# Side-chain changes in a minibinder against a proteophosphoglycan

The starting design was a helical minibinder of 80 residues, modelled against a proteophosphoglycan from Alphaproteobacteria, or possibly one domain of it. All structures and outcomes here came from computational prediction, and none was measured in a laboratory.

Target sequence: MNKAPFFINAQCEWYYKESKITRHSMVKLFSTILVRDDDDTYHLRTPVEDVLVEVKDVPYMITEMFVTNKKNLSYICFKTNVDFSLILGRKNPLWLEKKDSSKELIPYVLVKKGLIAKVSRSVYYQLVELLEVKKINNTLHNGLYSGKEFFVLDKPSSRHKYLSLD

Starting design: MTRREELRRAVEIFEKYADGNEEAEEIVGVLQELLSMPDNPEDEGAMEALMVMYIRWFVSLMIRYIESGELREVREILGV

In silico complex, binder last:
């Protein structure tokens, strides 16, 4: 059995050969070369290196959020545990997943093609404060507006719908 | 010479050859950031692994530069 030298646990903490990588600045640098292939494997990849990374769930965590206003529209902005910033929208959609083990609903955000962030519990609590209602196909849904887009937050979905987005 | 001293020496050499190449300058920047971190026995192995990845990347980039530029033409003229 091939063992990946890098491991990212369910809390998006990094390990190398079972030793925790404790420095934030190193985790940030590792994250800049992390990629996910279509077979759901993760790699630290450069033009001349390819090193397997085992990932328990997803590699990133959304640890901060804030709202910004532009041209009479409000945008929800996220920051990851590796200081990558993104705006909730079509390029970075949000969805819920139901975890089999706990039956818990956890929000996820697409960071970039193939790479997903888990929303931290504290940010999830903040998002709940921003919930609004929209009628979609004659059904009322609780969700979040960011710009002109609405993201449903009252039913689970699957990451497969989002991993193929262009 | 210690492993860190060897790596620092390599980065000093790389810095001389990175000027004017944005990708090479970015690689040197990453290596310099890693070298500026204080020693930490817990994750020193990870730090070295990352440095080696970037060093190999820089070397491969410089080889491609040599093979695609005026030095490639000289090599072809001289048959080396």

The binder's second helix rested against target Met26 and Leu29. The following loop ran past target Ile21, Thr22 and Arg23, with binder Asp43 forming a salt bridge to the arginine. The third helix covered a largely hydrophobic surface, including target Phe6, Tyr16, Phe30 and Ile33, and paired its Arg56 with target Glu49.

## 1. Met53→Ile

Met53, in the binder's third helix, lay against target Phe6, Glu49 and Val51. Changing it to isoleucine made little predicted difference, and the start remained the working design. Ile53 reached only Glu49, while binder Ser60 gained contact with target Val48, perhaps offsetting some lost packing.

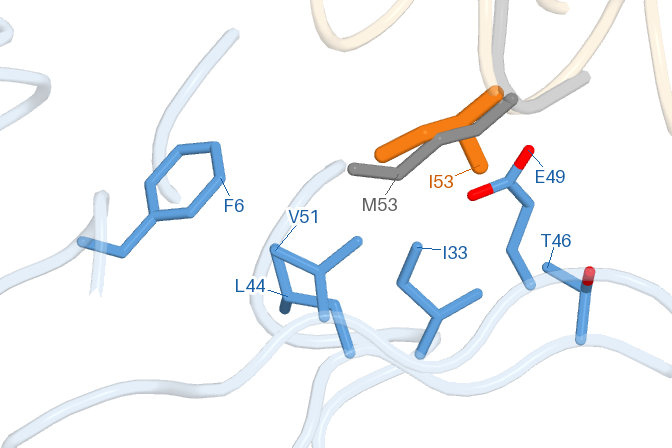
Met53→Ile, with the old side chain gray, the new one orange and target residues, including Phe6, Glu49 and Val51, blue. These views use one predicted model apiece and draw its polar contacts as dashes; the text goes by what most predictions agree on, which may be fewer bonds.

## 2. Asp43→Glu + Met53→Glu

Besides its salt bridge, binder Asp43 touched target Ile21 and Met26 and hydrogen-bonded to the Thr22 backbone. Binder Met53 covered the patch around target Glu49. The predicted effect was strongly negative. No reliable pose emerged, so explanations are tentative: a longer acid may have fitted the loop poorly, and Glu53 would have brought negative charge toward Glu49.

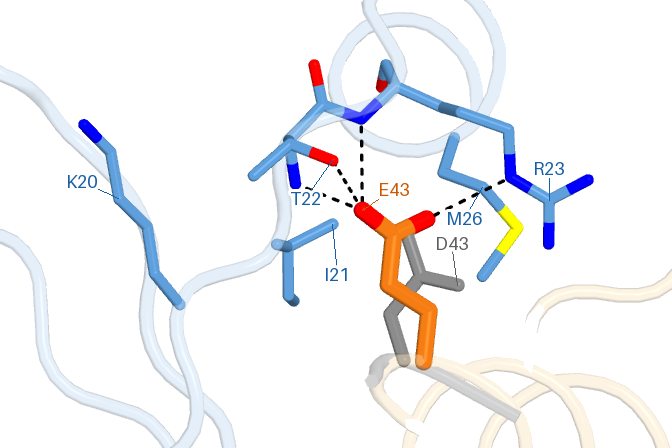
Asp43→Glu beside target Ile21, Thr22, Arg23 and Met26.

## 3. Glu42→His + Ala46→Trp

Binder Glu42 only grazed target Ser19, Lys20 and Thr22, whereas Ala46 nestled among target Tyr16, Ile21 and Phe30. This candidate underperformed badly in silico and could not be placed with confidence. Tryptophan was plausibly too bulky for the alanine's space, although neither change was tested alone.

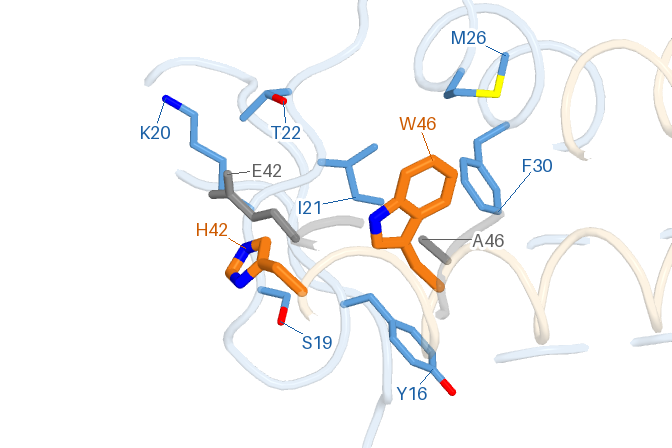
Glu42→His + Ala46→Trp near target Tyr16, Lys20, Ile21 and Phe30.

## 4. Asp39→Pro + Met47→Phe

Asp39, in the binder's loop, brushed target Arg23, and Met47, in the third helix, leaned on target Met26. The pair outperformed the start in silico and was carried forward. Both new residues kept the same partners, so the contacts did not explain the gain. Proline may have stiffened the loop, or the aromatic ring may have given Met26 a broader surface to lie on.

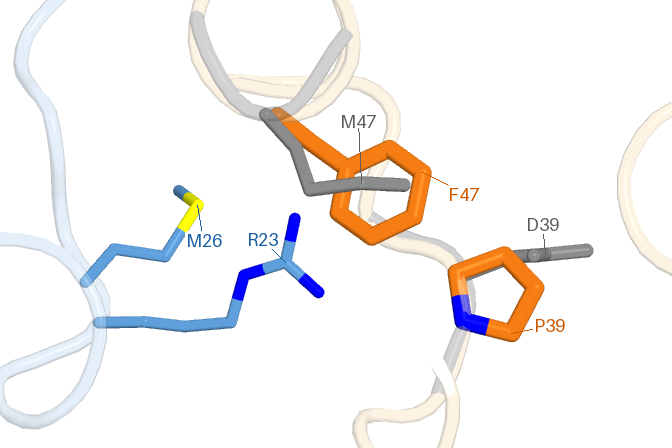
Asp39→Pro + Met47→Phe with target Arg23 and Met26.

## 5. Arg4→Phe

In the binder's first helix, Arg4 sat near another positive charge, target Arg23. The predicted effect of phenylalanine was neutral, and arginine stayed. Phe4 removed the charge pairing but found no stable partner, and binder Asp43 lost its contacts with target Ile21 and Thr22. Relief and loss may have cancelled out.

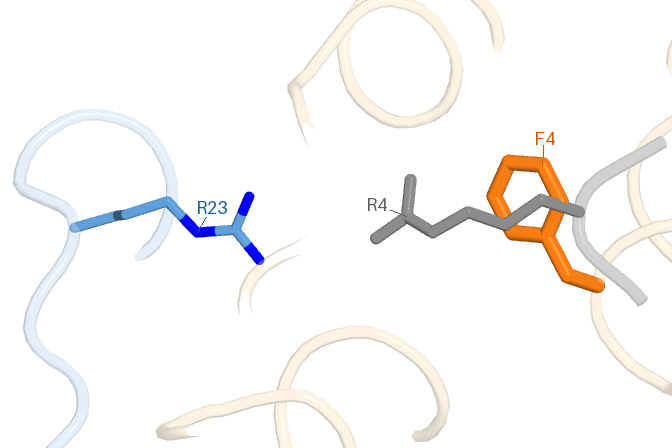
Arg4→Phe and target Arg23.

## 6. Glu33→Pro + Phe47→Asp

Binder Glu33 rested on target Leu29, and binder Phe47 on target Met26. In silico, the candidate underperformed the working design by a wide margin and gave no trustworthy pose. Either change could have been responsible: proline tends to disrupt helices, and aspartate is costly to bury against a methionine.

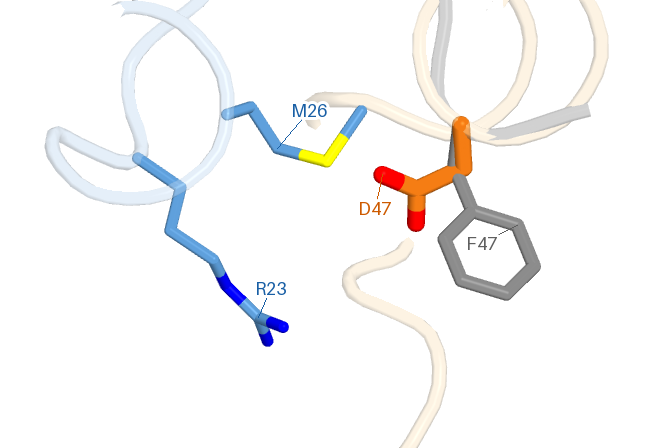
Phe47→Asp near target Arg23 and Met26.

## 7. Pro38→Ala

The backbone of binder Pro38 hydrogen-bonded to target Arg23. Alanine left the prediction essentially unchanged and was not adopted. Ala38 made the same bond, suggesting that this interaction did not need the proline ring.

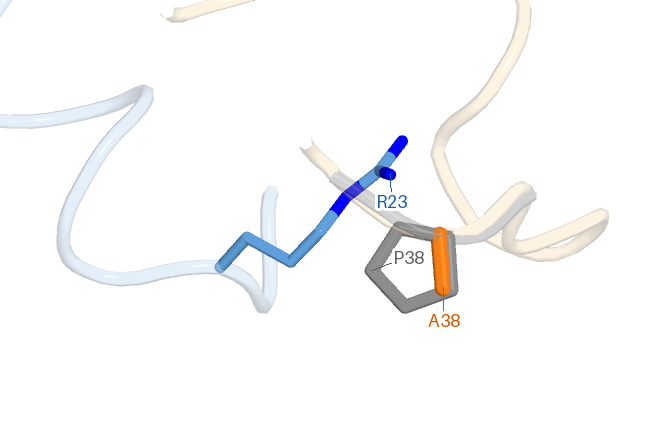
Pro38→Ala next to target Arg23.

## 8. Glu42→Leu + Ala46→Trp

Binder Glu42 skimmed the target loop around Lys20, while Ala46 faced target Tyr16, Ile21 and Phe30. Together the changes had a large negative predicted effect. Leu42 made no lasting contact, and Trp46 left Phe30 while gaining target Lys20 and Met26. Binder Asn40 came away from target Thr22 and Arg23, as though the big ring had pushed the binder's loop aside.

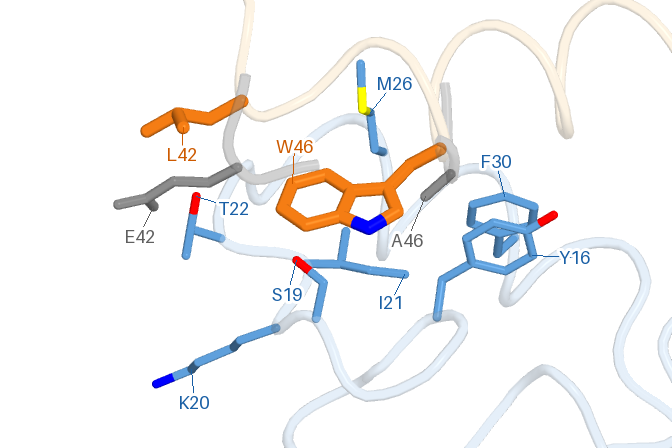
Glu42→Leu + Ala46→Trp among target Tyr16, Lys20, Ile21, Met26 and Phe30.

## 9. Leu50→Ile + Ser60→Ala

On the binder's third helix, Leu50 pressed against target Leu29 and Phe30, and Ser60 just reached target Val48. The candidate underperformed in silico. Ile50 kept both partners and Ala60 settled onto Val48, but the second helix lost contacts with target Met26 and Leu29. Isoleucine branches closer to the backbone than leucine and may have altered how the helices sat.

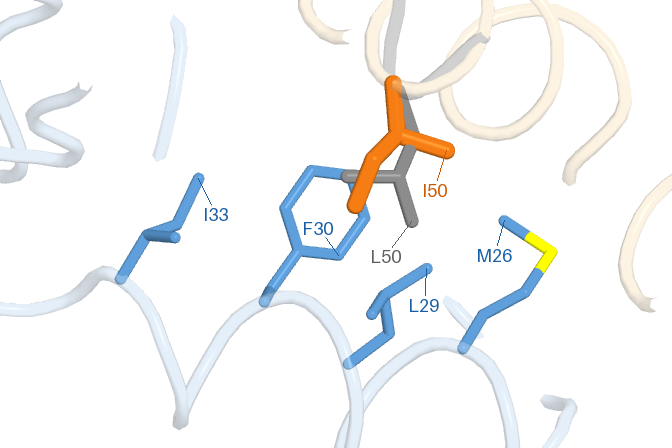
Leu50→Ile facing target Met26, Leu29, Phe30 and Ile33.

## 10. Leu34→Ile + Ala46→Met

Leu34, in the binder's second helix, spanned target Met26 and Leu29, and Ala46 sat against target Tyr16, Ile21 and Phe30. Here the predicted effect was negative. Ile34 held only Leu29, Met46 traded Phe30 for target Ser19, and binder Asn40 again lost its contacts. Crowding at position 46 was a plausible cause, though the isoleucine could have contributed.

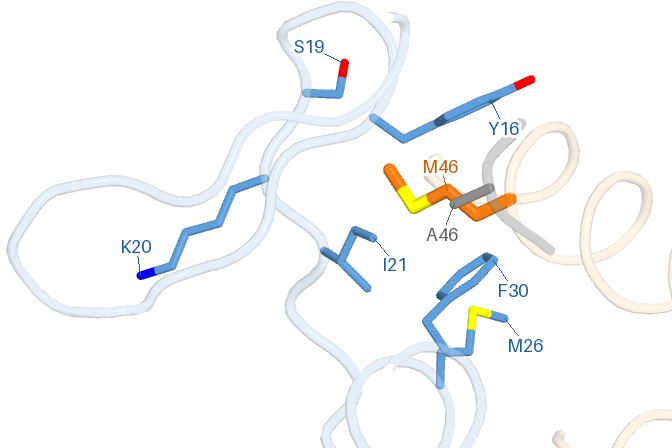
Ala46→Met with target Tyr16, Ser19, Ile21 and Phe30.

## 11. Leu34→Tyr

Binder Leu34, in contact with target Met26 and Leu29, was next changed alone. The result was a sharply negative predicted effect. Tyr34 touched only Leu29, binder Val30 slipped off that residue, and binder Asn40 and Asp43 lost their hydrogen bonds to target Thr22. The larger, more rigid side chain probably disturbed the fit more than new packing elsewhere could repay.

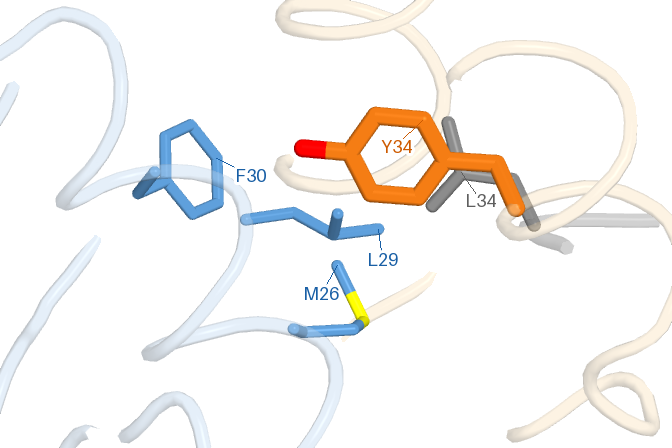
Leu34→Tyr beside target Met26, Leu29 and Phe30.

## 12. Glu44→Ser

Glu44, at the beginning of the binder's third helix, formed a salt bridge with target Arg23. The serine candidate outperformed the working design in silico and replaced it.

Ser44 had no persistent target contact. Binder Tyr54 gained packing against target Ile33, and binder Arg4 no longer sat close to Arg23, although Leu34 and Asn40 on the binder each lost a contact. With binder Asp43 also available to pair with Arg23, a second acid may have been dispensable.

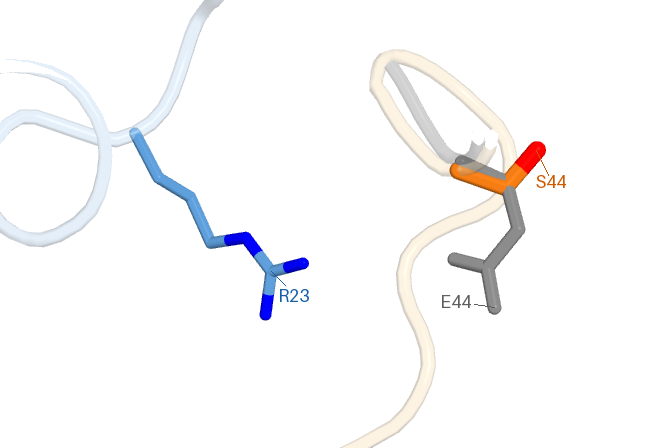
Glu44→Ser near target Arg23.

## 13. Tyr54→Ile

Tyr54, on the binder's third helix, lay against target Ile33. With isoleucine there, the design underperformed severely in silico. Ile54 made no consistent contact with the target. The shorter, branched residue may have lacked the reach of tyrosine or supported the binder's fold less well.

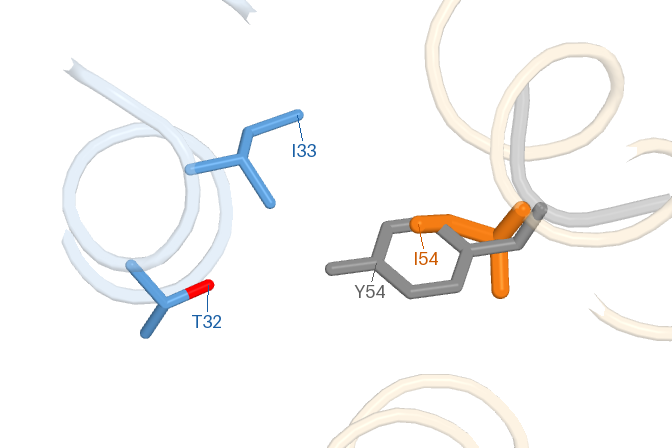
Tyr54→Ile with target Thr32 and Ile33.

## 14. Gly45→Tyr + Leu50→Phe

Binder Gly45 scarcely met target Tyr16, while Leu50 sat on target Leu29 and Phe30. The predicted effect of adding two aromatic rings was negative. Tyr45 packed against Tyr16 and Phe50 extended to target Ile33, but binder Val30 lost Leu29. As in candidate 9, reshaping position 50 may have unsettled the second helix, though neither candidate isolated that change.

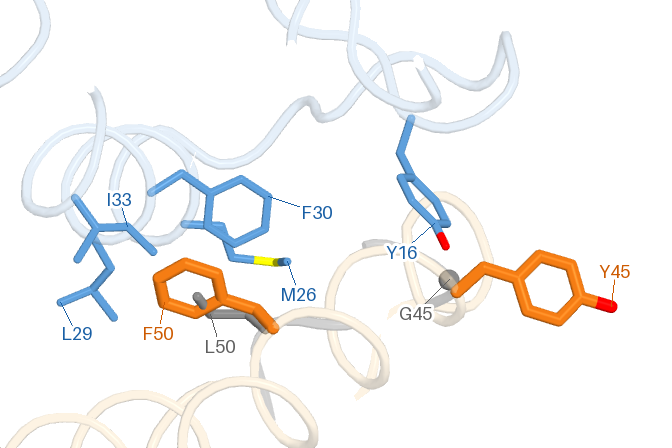
Gly45→Tyr + Leu50→Phe near target Tyr16, Leu29, Phe30 and Ile33.

## 15. Ile63→Lys + Ser68→Pro

Ile63 and Ser68, in the binder's third and fourth helices, had no regular contact with the target. The predicted effect was positive, and both changes entered the working design.

Neither new residue engaged the target. Binder Asp43 gained contact with target Met26 while binder Tyr54 lost Ile33, shifts that did not clearly explain the outcome. An indirect effect on the binder's fold was possible.

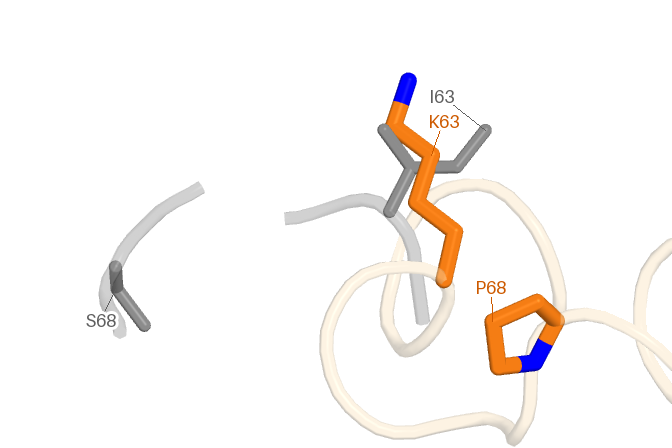
Ile63→Lys + Ser68→Pro, with no target residue near enough to be drawn.

## 16. Glu42→Lys

Binder Glu42 lightly touched target Ser19, Lys20 and Thr22. The candidate performed on a par with the working design in silico, so glutamate was retained. Lys42 still skirted Ser19 and Lys20. Tolerance of a reversed charge suggested a permissive position, making tryptophan the likelier problem in candidates 3 and 8.

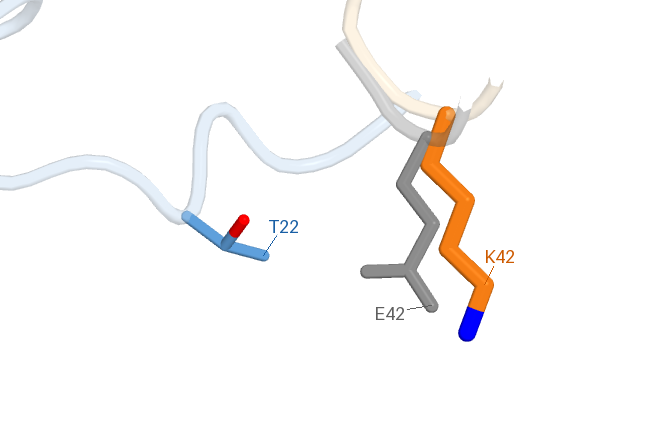
Glu42→Lys beside target Thr22.

## The final design and what the target wants

Candidate 15 was the best overall. It carried Asp39→Pro + Glu44→Ser + Met47→Phe + Ile63→Lys + Ser68→Pro, far outperformed the start in silico and had a confidently predicted interface.

Final design: MTRREELRRAVEIFEKYADGNEEAEEIVGVLQELLSMPPNPEDSGAFEALMVMYIRWFVSLMKRYIEPGELREVREILGV

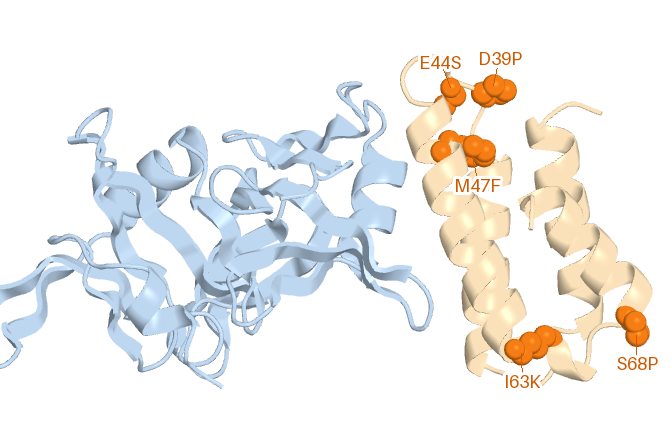
The final complex, with the target pale blue, the binder pale orange and side chains that differ from the start as orange spheres.

The predictions favored a closely fitted hydrophobic center. Binder Val30, Leu34, Met37, Phe47 and Leu50 covered the target helix bearing Met26, Leu29 and Phe30, and small alanines at binder positions 46 and 49 faced target Tyr16. Further along, binder Met53, where isoleucine was also tolerated, met target Phe6 and Val51, and binder Trp57 met target Thr46 and Pro47. Tyrosine was strongly preferred to isoleucine at position 54, even though its Ile33 contact was absent from the final model.

Around that center, the favored design paired binder Asp43 with target Arg23 and binder Arg56 with target Glu49. Serine was preferred to a second acid at position 44, while binder positions 4, 38 and 42 each accepted a single change with little effect.

The predictions argued against tyrosine at binder position 34. On the less certain evidence of paired changes, they also disfavored bulk at 46, isoleucine or phenylalanine at 50, proline at 33, a longer acid at 43 and acids at the hydrophobic positions 47 and 53.